Shaping a nanobody against a cyanobacterial DUF1818 protein

A surface that mixes hydrophobic side chains with many glutamates poses a chemical problem: a binder must cover the nonpolar parts without stripping water from charged groups and leaving them unpaired. This site on a DUF1818 domain-containing protein from Cyanobacteriota presented that problem across a helix, a loop and neighboring strands. All structures and binding outcomes described here were computed predictions, and none was measured in an experiment.

The target sequence was: MSRILKSGEGWRLGWDATASEFKGLVGGNDWAIELTEEEWNDFRRLSDQLHEALQQIAQELMDEERISCELESDRIWLEAEGFPNAYSLRLIVQSGRRAEGYWENALELRQALNTIEGF

The starting nanobody was: QVQLVESGGALVQPGGSLRLSCAASGFTSNVYSRRWYRQAPGKEREWVAGISSGRDSTSYEDSVEGRFTISRDDARNTVYLQMNSLKPEDTAVYYCTKLDYNFERPSPRTYWGQGTQVTVSS

Structure prediction before any mutation:
């Protein structure tokens, strides 16, 4: 696996399988959080689950209705808020160290996550 | 067993105030959305107010904005609807809802309470 770097408006992602401790990086324009492999795997899995939940929940929503959906693992907490096609994402790392990140629009970020190594 | 229980409905005069409560129990959910709806006799049920997390966590139907306030008490798993400047047009059965979504069995479902009657007349 090669080193992967991706970015877009308001977001950055990095993955380096050869790093000893922090293989992943997530961030915005002027902030970043280093993630262990386990934290990265949780982030990708939970962000996909939140996205799918919002798409399914859309059947239950009125057109102007905002909603939030949160999910956590032992290592991270995630919250998606807004509309199924336009939502923010907040990340809190809670694995014995504390870090918080926020993306106002998470759709491109999630799509980019899905292009980074995973079977 | 999941339950939503509304309370606080009453008969009041125009211009009066009421506070409705909705307690939830028995839910395991990864989605945070609590809403109030109302249904007047012979009319379709309509959304009134909702609350989520985040910067703009509350929202209101146009006809109640400025008069009604939704709030929450997470320790009691309860949401409230403070209704001020009540009008005869606000007469309805008020229902609280909780959107439930569990990632182990991912199928969204909206649960409804039995309702509480609000009547605004002189």
């Amino acid at each position: 696996m090669s080193r992967i770097l991706k970015s877009g408006e308001g977001w950055r992602l990095g993955w380096d399988a050869t790093a000893s401790e922090f293989k992943g990086l997530v961030g915005g324009n002027d902030w970043a959080i280093e993630l262990t492999e386990e934290e990265w795997n949780d982030f990708r899995r939970l962000s996909d689950q939140l996205h799918e939940a919002l798409q399914q929940i859309a059947q239950e929503l009125m057109d102007e209705e905002r909603i939030s959906c949160e999910l956590e693992s032992d290592r991270i907490w995630l919250e998606a808020e807004g509309f199924p096609n336009a939502y923010s994402l907040r990340l809190i790392v809670q694995s014995g160290r504390r870090a918080e990140g926020y993306w106002e629009n998470a759709l491109e970020l999630r799509q980019a996550l899905n292009t980074i190594e995973g079977f | 067993q999941v339950q939503l229980v509304e309370s606080g409905g009453a008969l009041v005069q125009p211009g009066g105030s009421l506070r409705l409560s909705c307690a939830a129990s028995g839910f395991t959910s990864n989605v945070y959305s609590r809403r109030w709806y109302r249904q007047a006799p012979g009319k379709e049920r309509e959304w009134v107010a909702g609350i989520s997390s985040g910067r703009d966590s509350t929202s209101y139907e146009d006809s109640v904005e400025g008069r009604f306030t939704i709030s929450r008490d997470d320790a009691r798993n309860t949401v409230y609807l403070q209704m001020n400047s009540l009008k005869p047009e606000d007469t309805a059965v008020y229902y609280c809802t909780k959107l439930d979504y569990n990632f182990e069995r991912p199928s969204p479902r909206t649960y409804w309470g039995q309702g509480t009657q609000v009547t605004v007349s002189s």

Residues are numbered sequentially along each chain, without an antibody numbering scheme, and belong to the binder unless marked as the target's. In the starting model, N30 and Y32 of CDR1 paired backbone to backbone with target E70 and S68, while V31 lay against target I57, I67 and C69. R35 formed a salt bridge with target E65, and framework W47 rested on target M62. CDR3 covered the target helix with L99, Y101, F103 and P108. Each mutant was compared with the parent sequence, meaning the best design up to that point.

The first mutant, V31L/S57Q, was predicted to destabilize the complex severely. V31 had fitted between the target's helix and strand, whereas S57 in CDR2 had only grazed target E81. Leucine reaches farther than valine and may have crowded that hydrophobic junction, but the mutant had no reliable placement in which to check this.

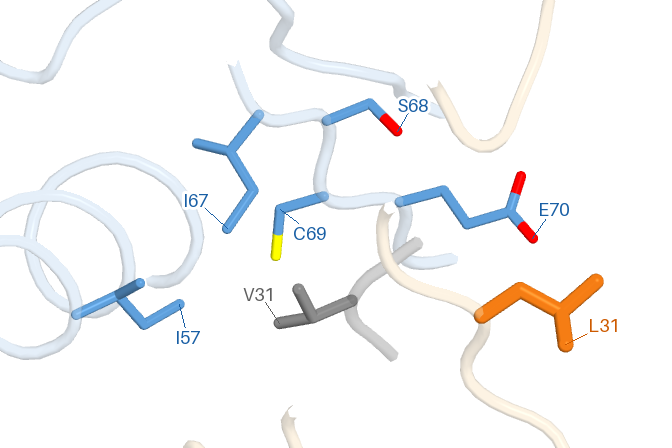
V31L is overlaid on the parent pose near target I57, I67, S68, C69 and E70, with the old side chain gray, the new one orange and target residues blue. Each close-up shows one of several predicted models, with close polar atoms joined by dashes; some don't hold up in repeat predictions, and the text doesn't count them.

With N30S/V31L, predicted binding was again much weaker. N30 had bonded to target E70 through its backbone, which serine could in principle also do. No dependable bound arrangement emerged, and suspicion fell on the shared leucine, although it had not been tested alone.

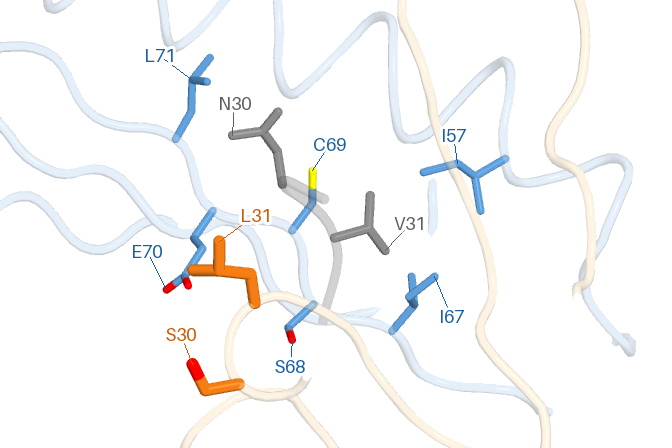
N30S and V31L are superimposed on the parent pose beside target I57, I67, S68, C69, E70 and L71.

S53G/P108V was predicted to stabilize the complex greatly. In CDR2, glycine gave up the serine's hydrogen bond to target E79 and only brushed target S68 and E81. In CDR3, valine lay against target Q56, I57 and E60, as proline had. Elsewhere, Y32 gained packing on target S68, and R35 and L99 on target L61, while V31 left target C69 and both S33 and S52 left target I67. Adding glycine and removing proline both relax backbone constraints, so either might have let the loops settle better. This mutant became the parent sequence.

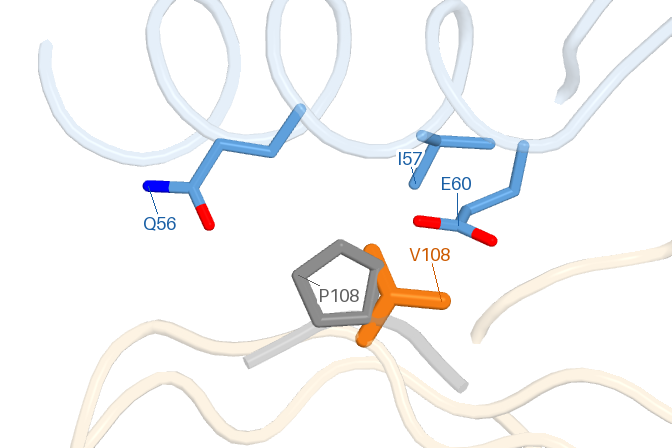
P108V is shown with target Q56, I57 and E60.

Predicted binding was far weaker for S33K/S52I. S33 had scarcely reached target L61 and E65, whereas lysine packed against the former and made a salt bridge with the latter. Isoleucine at 52 stayed against target R66 but lost the serine's hydrogen bond to its backbone. That loss, or the cost of partly burying lysine, may have outweighed the new charge pair.

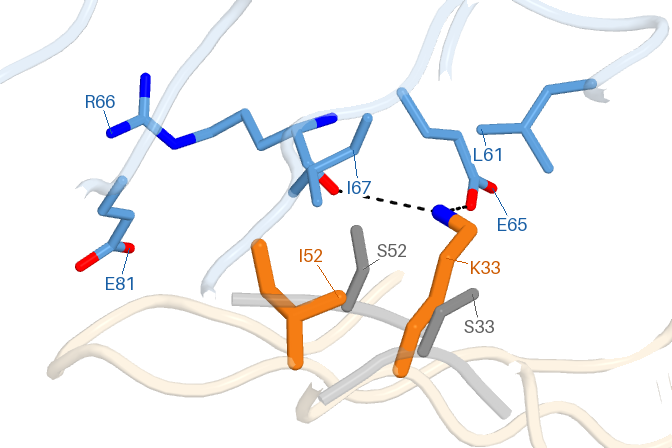
S33K and S52I appear with target L61, E65, R66, I67 and E81.

N30S/V31L, now made in the new parent sequence, was predicted to be strongly destabilizing. Position 30 lost its backbone hydrogen bond to target E70, and position 31 left target I57, barely reaching target E70 instead. Y32 also lost its backbone pairing with target S68. New contacts, including a salt bridge from R55 to target E79, apparently could not compensate for CDR1 peeling off the strand.

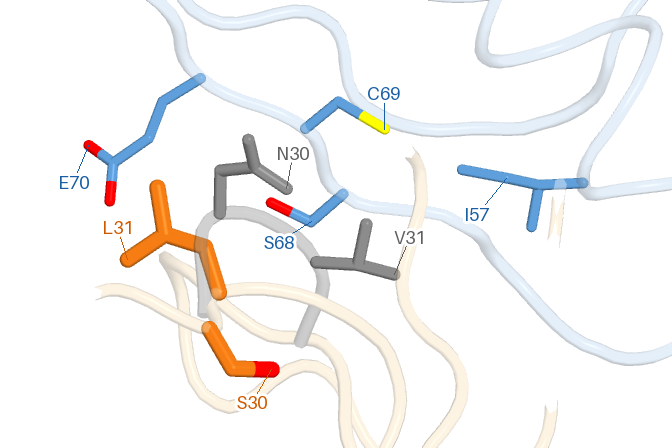
N30S and V31L are drawn beside target I57, S68, C69 and E70.

Repeating V31L/S57Q in this background gave much weaker predicted binding. Both positions kept their packing partners, target I57 for residue 31 and target R66 for residue 57. However, the backbone bonds from N30 and Y32 to target E70 and S68 disappeared. A plausible reading was that leucine reached the helix while holding the neighboring backbone too far from the strand.

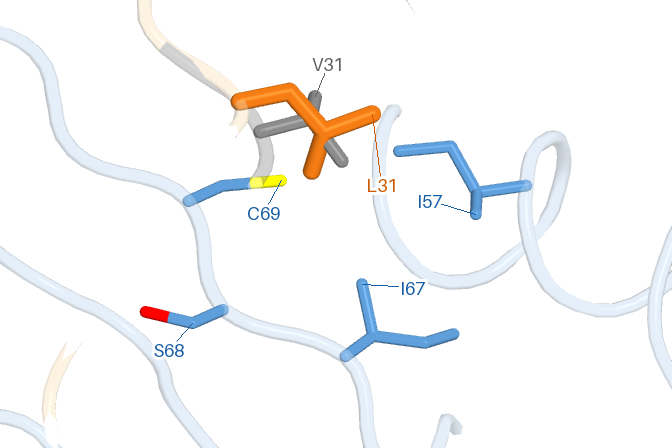
V31L is shown among target I57, I67, S68 and C69.

The CDR3 mutant Y101L/P106I was predicted to destabilize the complex markedly. Y101 had spread across target A53, Q56 and I57, while P106 had only skimmed target Q56. Losing a broad aromatic ring, or a proline that shaped the loop, could have been responsible, but the mutant could not be placed with confidence.

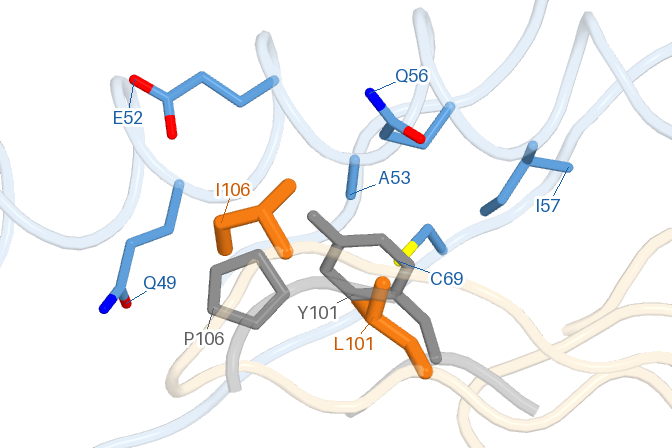
Y101L and P106I appear alongside target Q49, E52, A53, Q56, I57 and C69.

For N30S/V108P, predicted binding fell sharply. Serine kept the backbone bond to target E70 but lost the asparagine's packing there, and the restored proline met the same target Q56, I57 and E60 as valine. Y32 lost its packing on target S68 and E70 and its hydrogen bond to the latter, although V31 and L99 gained contacts. The result fitted a preference for valine at 108, but the accompanying N30S prevented a firm assignment.

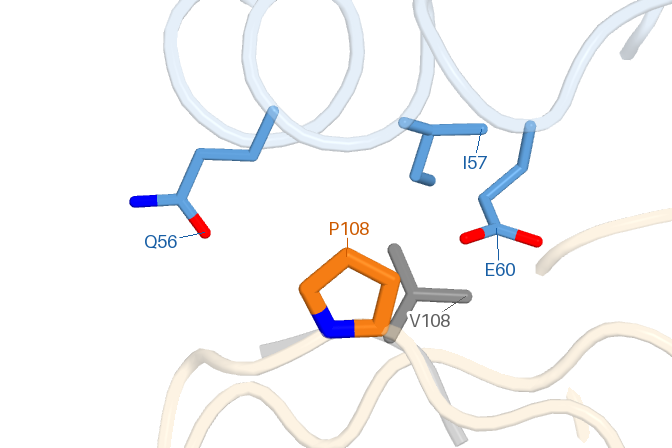
V108P is drawn against target Q56, I57 and E60.

G50N/G53H also left predicted binding much weaker. The glycines had lain at the fringe of the interface, G50 near target E65 and G53 near target S68 and E81, and neither replacement found a lasting partner. R35 lost its hydrogen bond to the backbone of target E60. Added bulk might have disturbed the nanobody's own packing, though the contacts explained little of so large an effect.

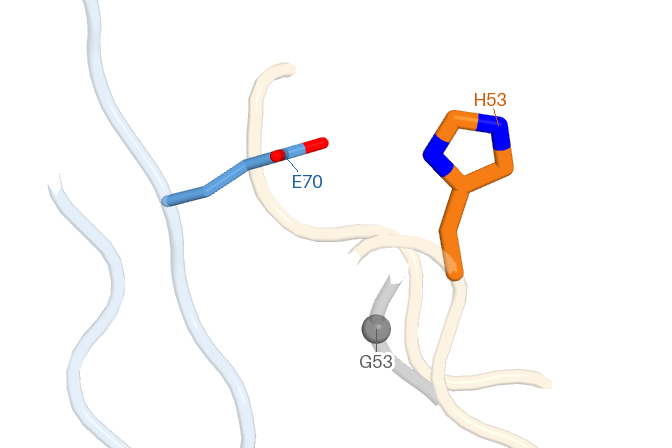
G53H is shown with target E70, with the parent binder laid onto the mutant's pose.

Y32N/S59H left predicted binding essentially unchanged. Asparagine preserved the backbone pairing with target S68 but surrendered the tyrosine's packing on target S68 and E70 and its hydrogen bond to target E70. At 59, where serine had made only glancing contact, histidine bonded to the backbone of target E64 and leaned on target R66. Either gain and loss cancelled, or neither side chain mattered much. The changes were not carried forward.

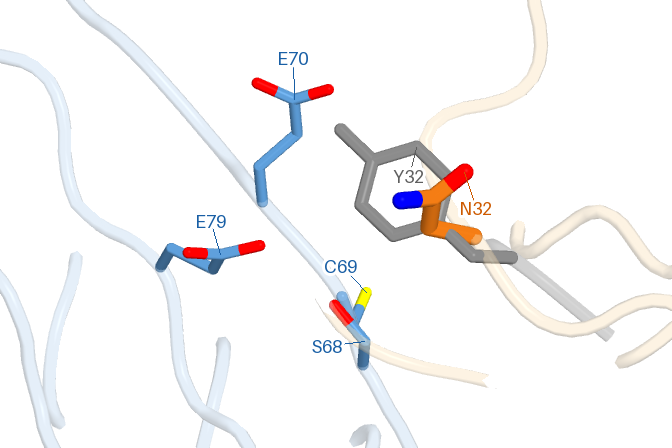
Y32N appears with target S68, C69, E70 and E79.

S52F/G53T was predicted to destabilize the complex. Phenylalanine stayed against target R66 but lacked the serine's hydrogen bond to its backbone, and threonine merely grazed target S68. R35 again lost its bond to the backbone of target E60. Together with the earlier isoleucine, this suggested that a small hydroxyl suited position 52 better than hydrophobic bulk.

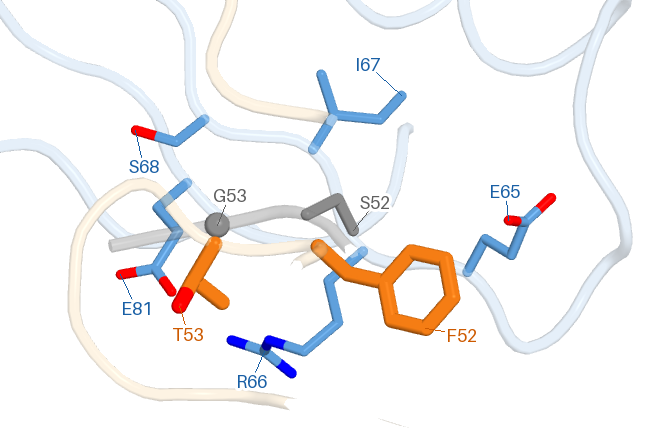
S52F and G53T are drawn near target E65, R66, I67, S68 and E81.

A large loss of predicted binding followed N30S/F103L. F103 had bridged target Q49, L50 and A53 on the helix and target C69 and L71 on the strand, and the smaller leucine probably could not span that mostly nonpolar patch. With no trustworthy model of the mutant complex, its effect could not be separated from that of replacing N30 beside target E70.

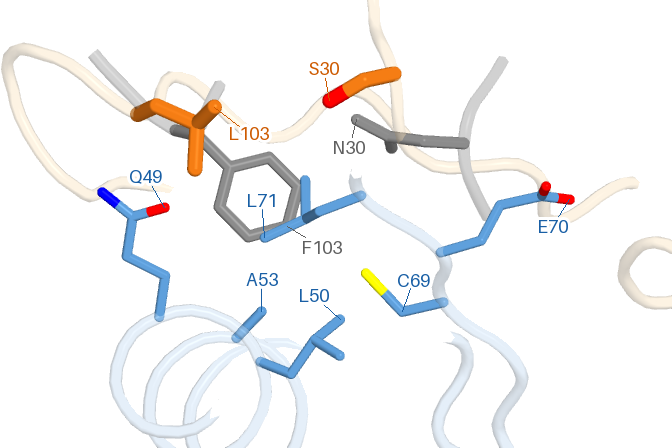
N30S and F103L are shown with target Q49, L50, A53, C69, E70 and L71.

R35N/R55Y was predicted to destabilize the complex greatly. R35 had lain along target L61 and bonded to the backbone of target E60, whereas asparagine did neither and hardly touched target E65. R55 had been only marginally in contact with target E81, and tyrosine found no steady partner. Hydrogen bonds appeared elsewhere, including one from Y37 to target E65. The lost reach at 35 was the likelier cause, although both changes removed positive charge near an acidic surface.

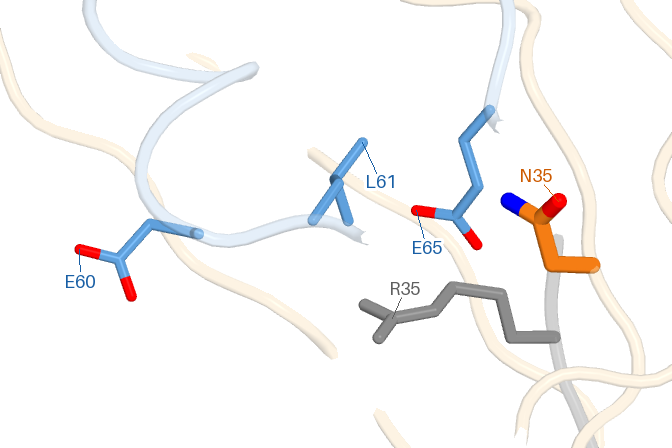
R35N is drawn with target E60, L61 and E65.

With S33I/G53H, predicted binding was stronger. Isoleucine packed against target L61 and I67, a hydrophobic pair that serine had left largely unused, and histidine rested on target S68, which glycine had only brushed. L99 lost its contact with target L61. Filling the nonpolar space at 33 was a reasonable explanation, though neither change was isolated. Because H53 was accommodated here, the earlier G50N/G53H result probably reflected G50N or that particular combination. This mutant became the parent sequence.

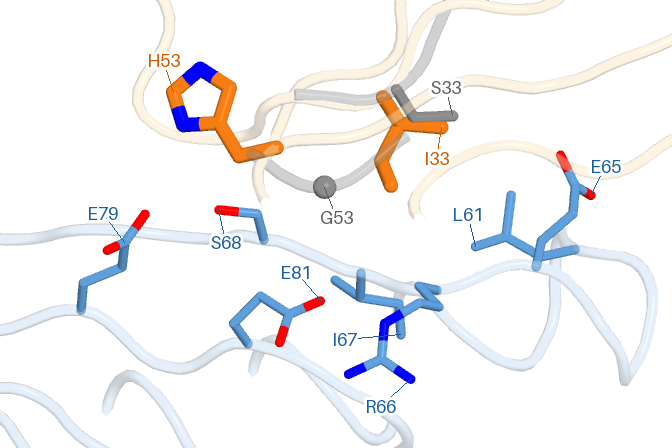
S33I and G53H appear among target L61, E65, R66, I67, S68, E79 and E81.

N30S/P106G gave weaker predicted binding. Serine lost the backbone bond to target E70, while glycine, like proline, only skimmed target Q56. V31 shifted from target I57 to target C69, and Y32 lost its backbone pairing with target S68. The contacts pointed toward a displaced CDR1, although a looser CDR3 could have contributed, and the parent sequence was kept.

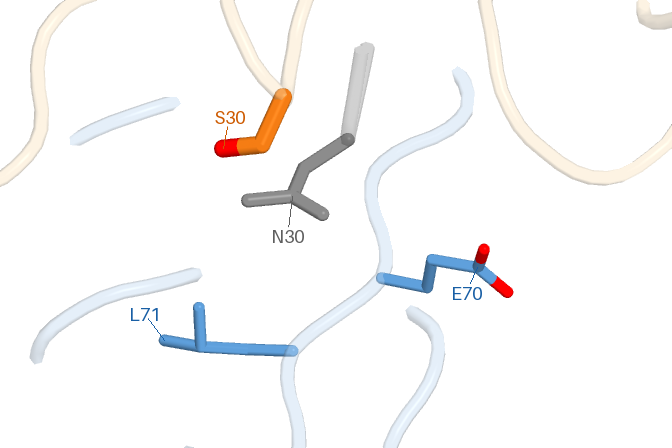
N30S is shown beside target E70 and L71.

The best design overall was therefore the S33I/G53H mutant, which differed from the start by S33I/S53H/P108V. Its interface was modelled with confidence, and its predicted binding was much stronger than that of the starting nanobody.

Its sequence was: QVQLVESGGALVQPGGSLRLSCAASGFTSNVYIRRWYRQAPGKEREWVAGISHGRDSTSYEDSVEGRFTISRDDARNTVYLQMNSLKPEDTAVYYCTKLDYNFERPSVRTYWGQGTQVTVSS

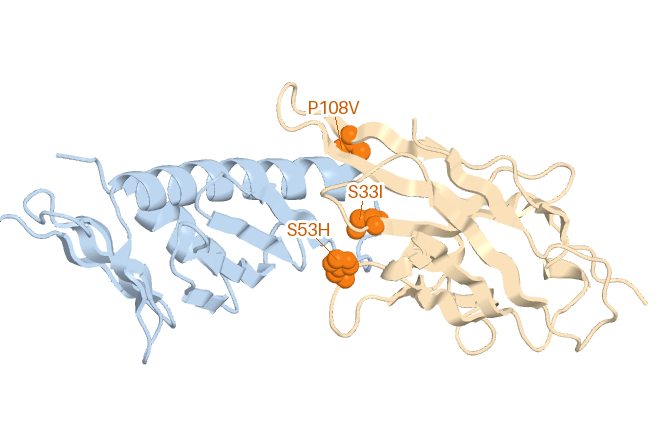
The whole final complex shows the target in pale blue and the binder in pale orange, with side chains that differ from the start as orange spheres.

Since changes always came in pairs, the preferences of single positions remained inferences. The predictions favored a CDR1 paired backbone to backbone with target S68 and E70, with asparagine at 30 and a compact valine at 31 facing target I57. They favored aromatic rings at 101 and 103 and valine at 108 along the target helix, and a hydrophobic isoleucine at 33 against target L61 and I67. The acidic loop region suited the long, positive R35, which in the final model reached the backbone of target E60 and formed a salt bridge with target E65, alongside the unvaried W47. Small residues were favored at 50 and 52, while 53 accepted glycine or histidine depending on context, and 32 and 59 tolerated a joint change.

The predictions argued against leucine at 31, serine at 30, hydrophobic bulk at 52, and smaller side chains at 35, 101 or 103. New salt bridges did not rescue the mutants that gained them. What the models favored was added nonpolar contact that left the backbone pairing with the target strand intact.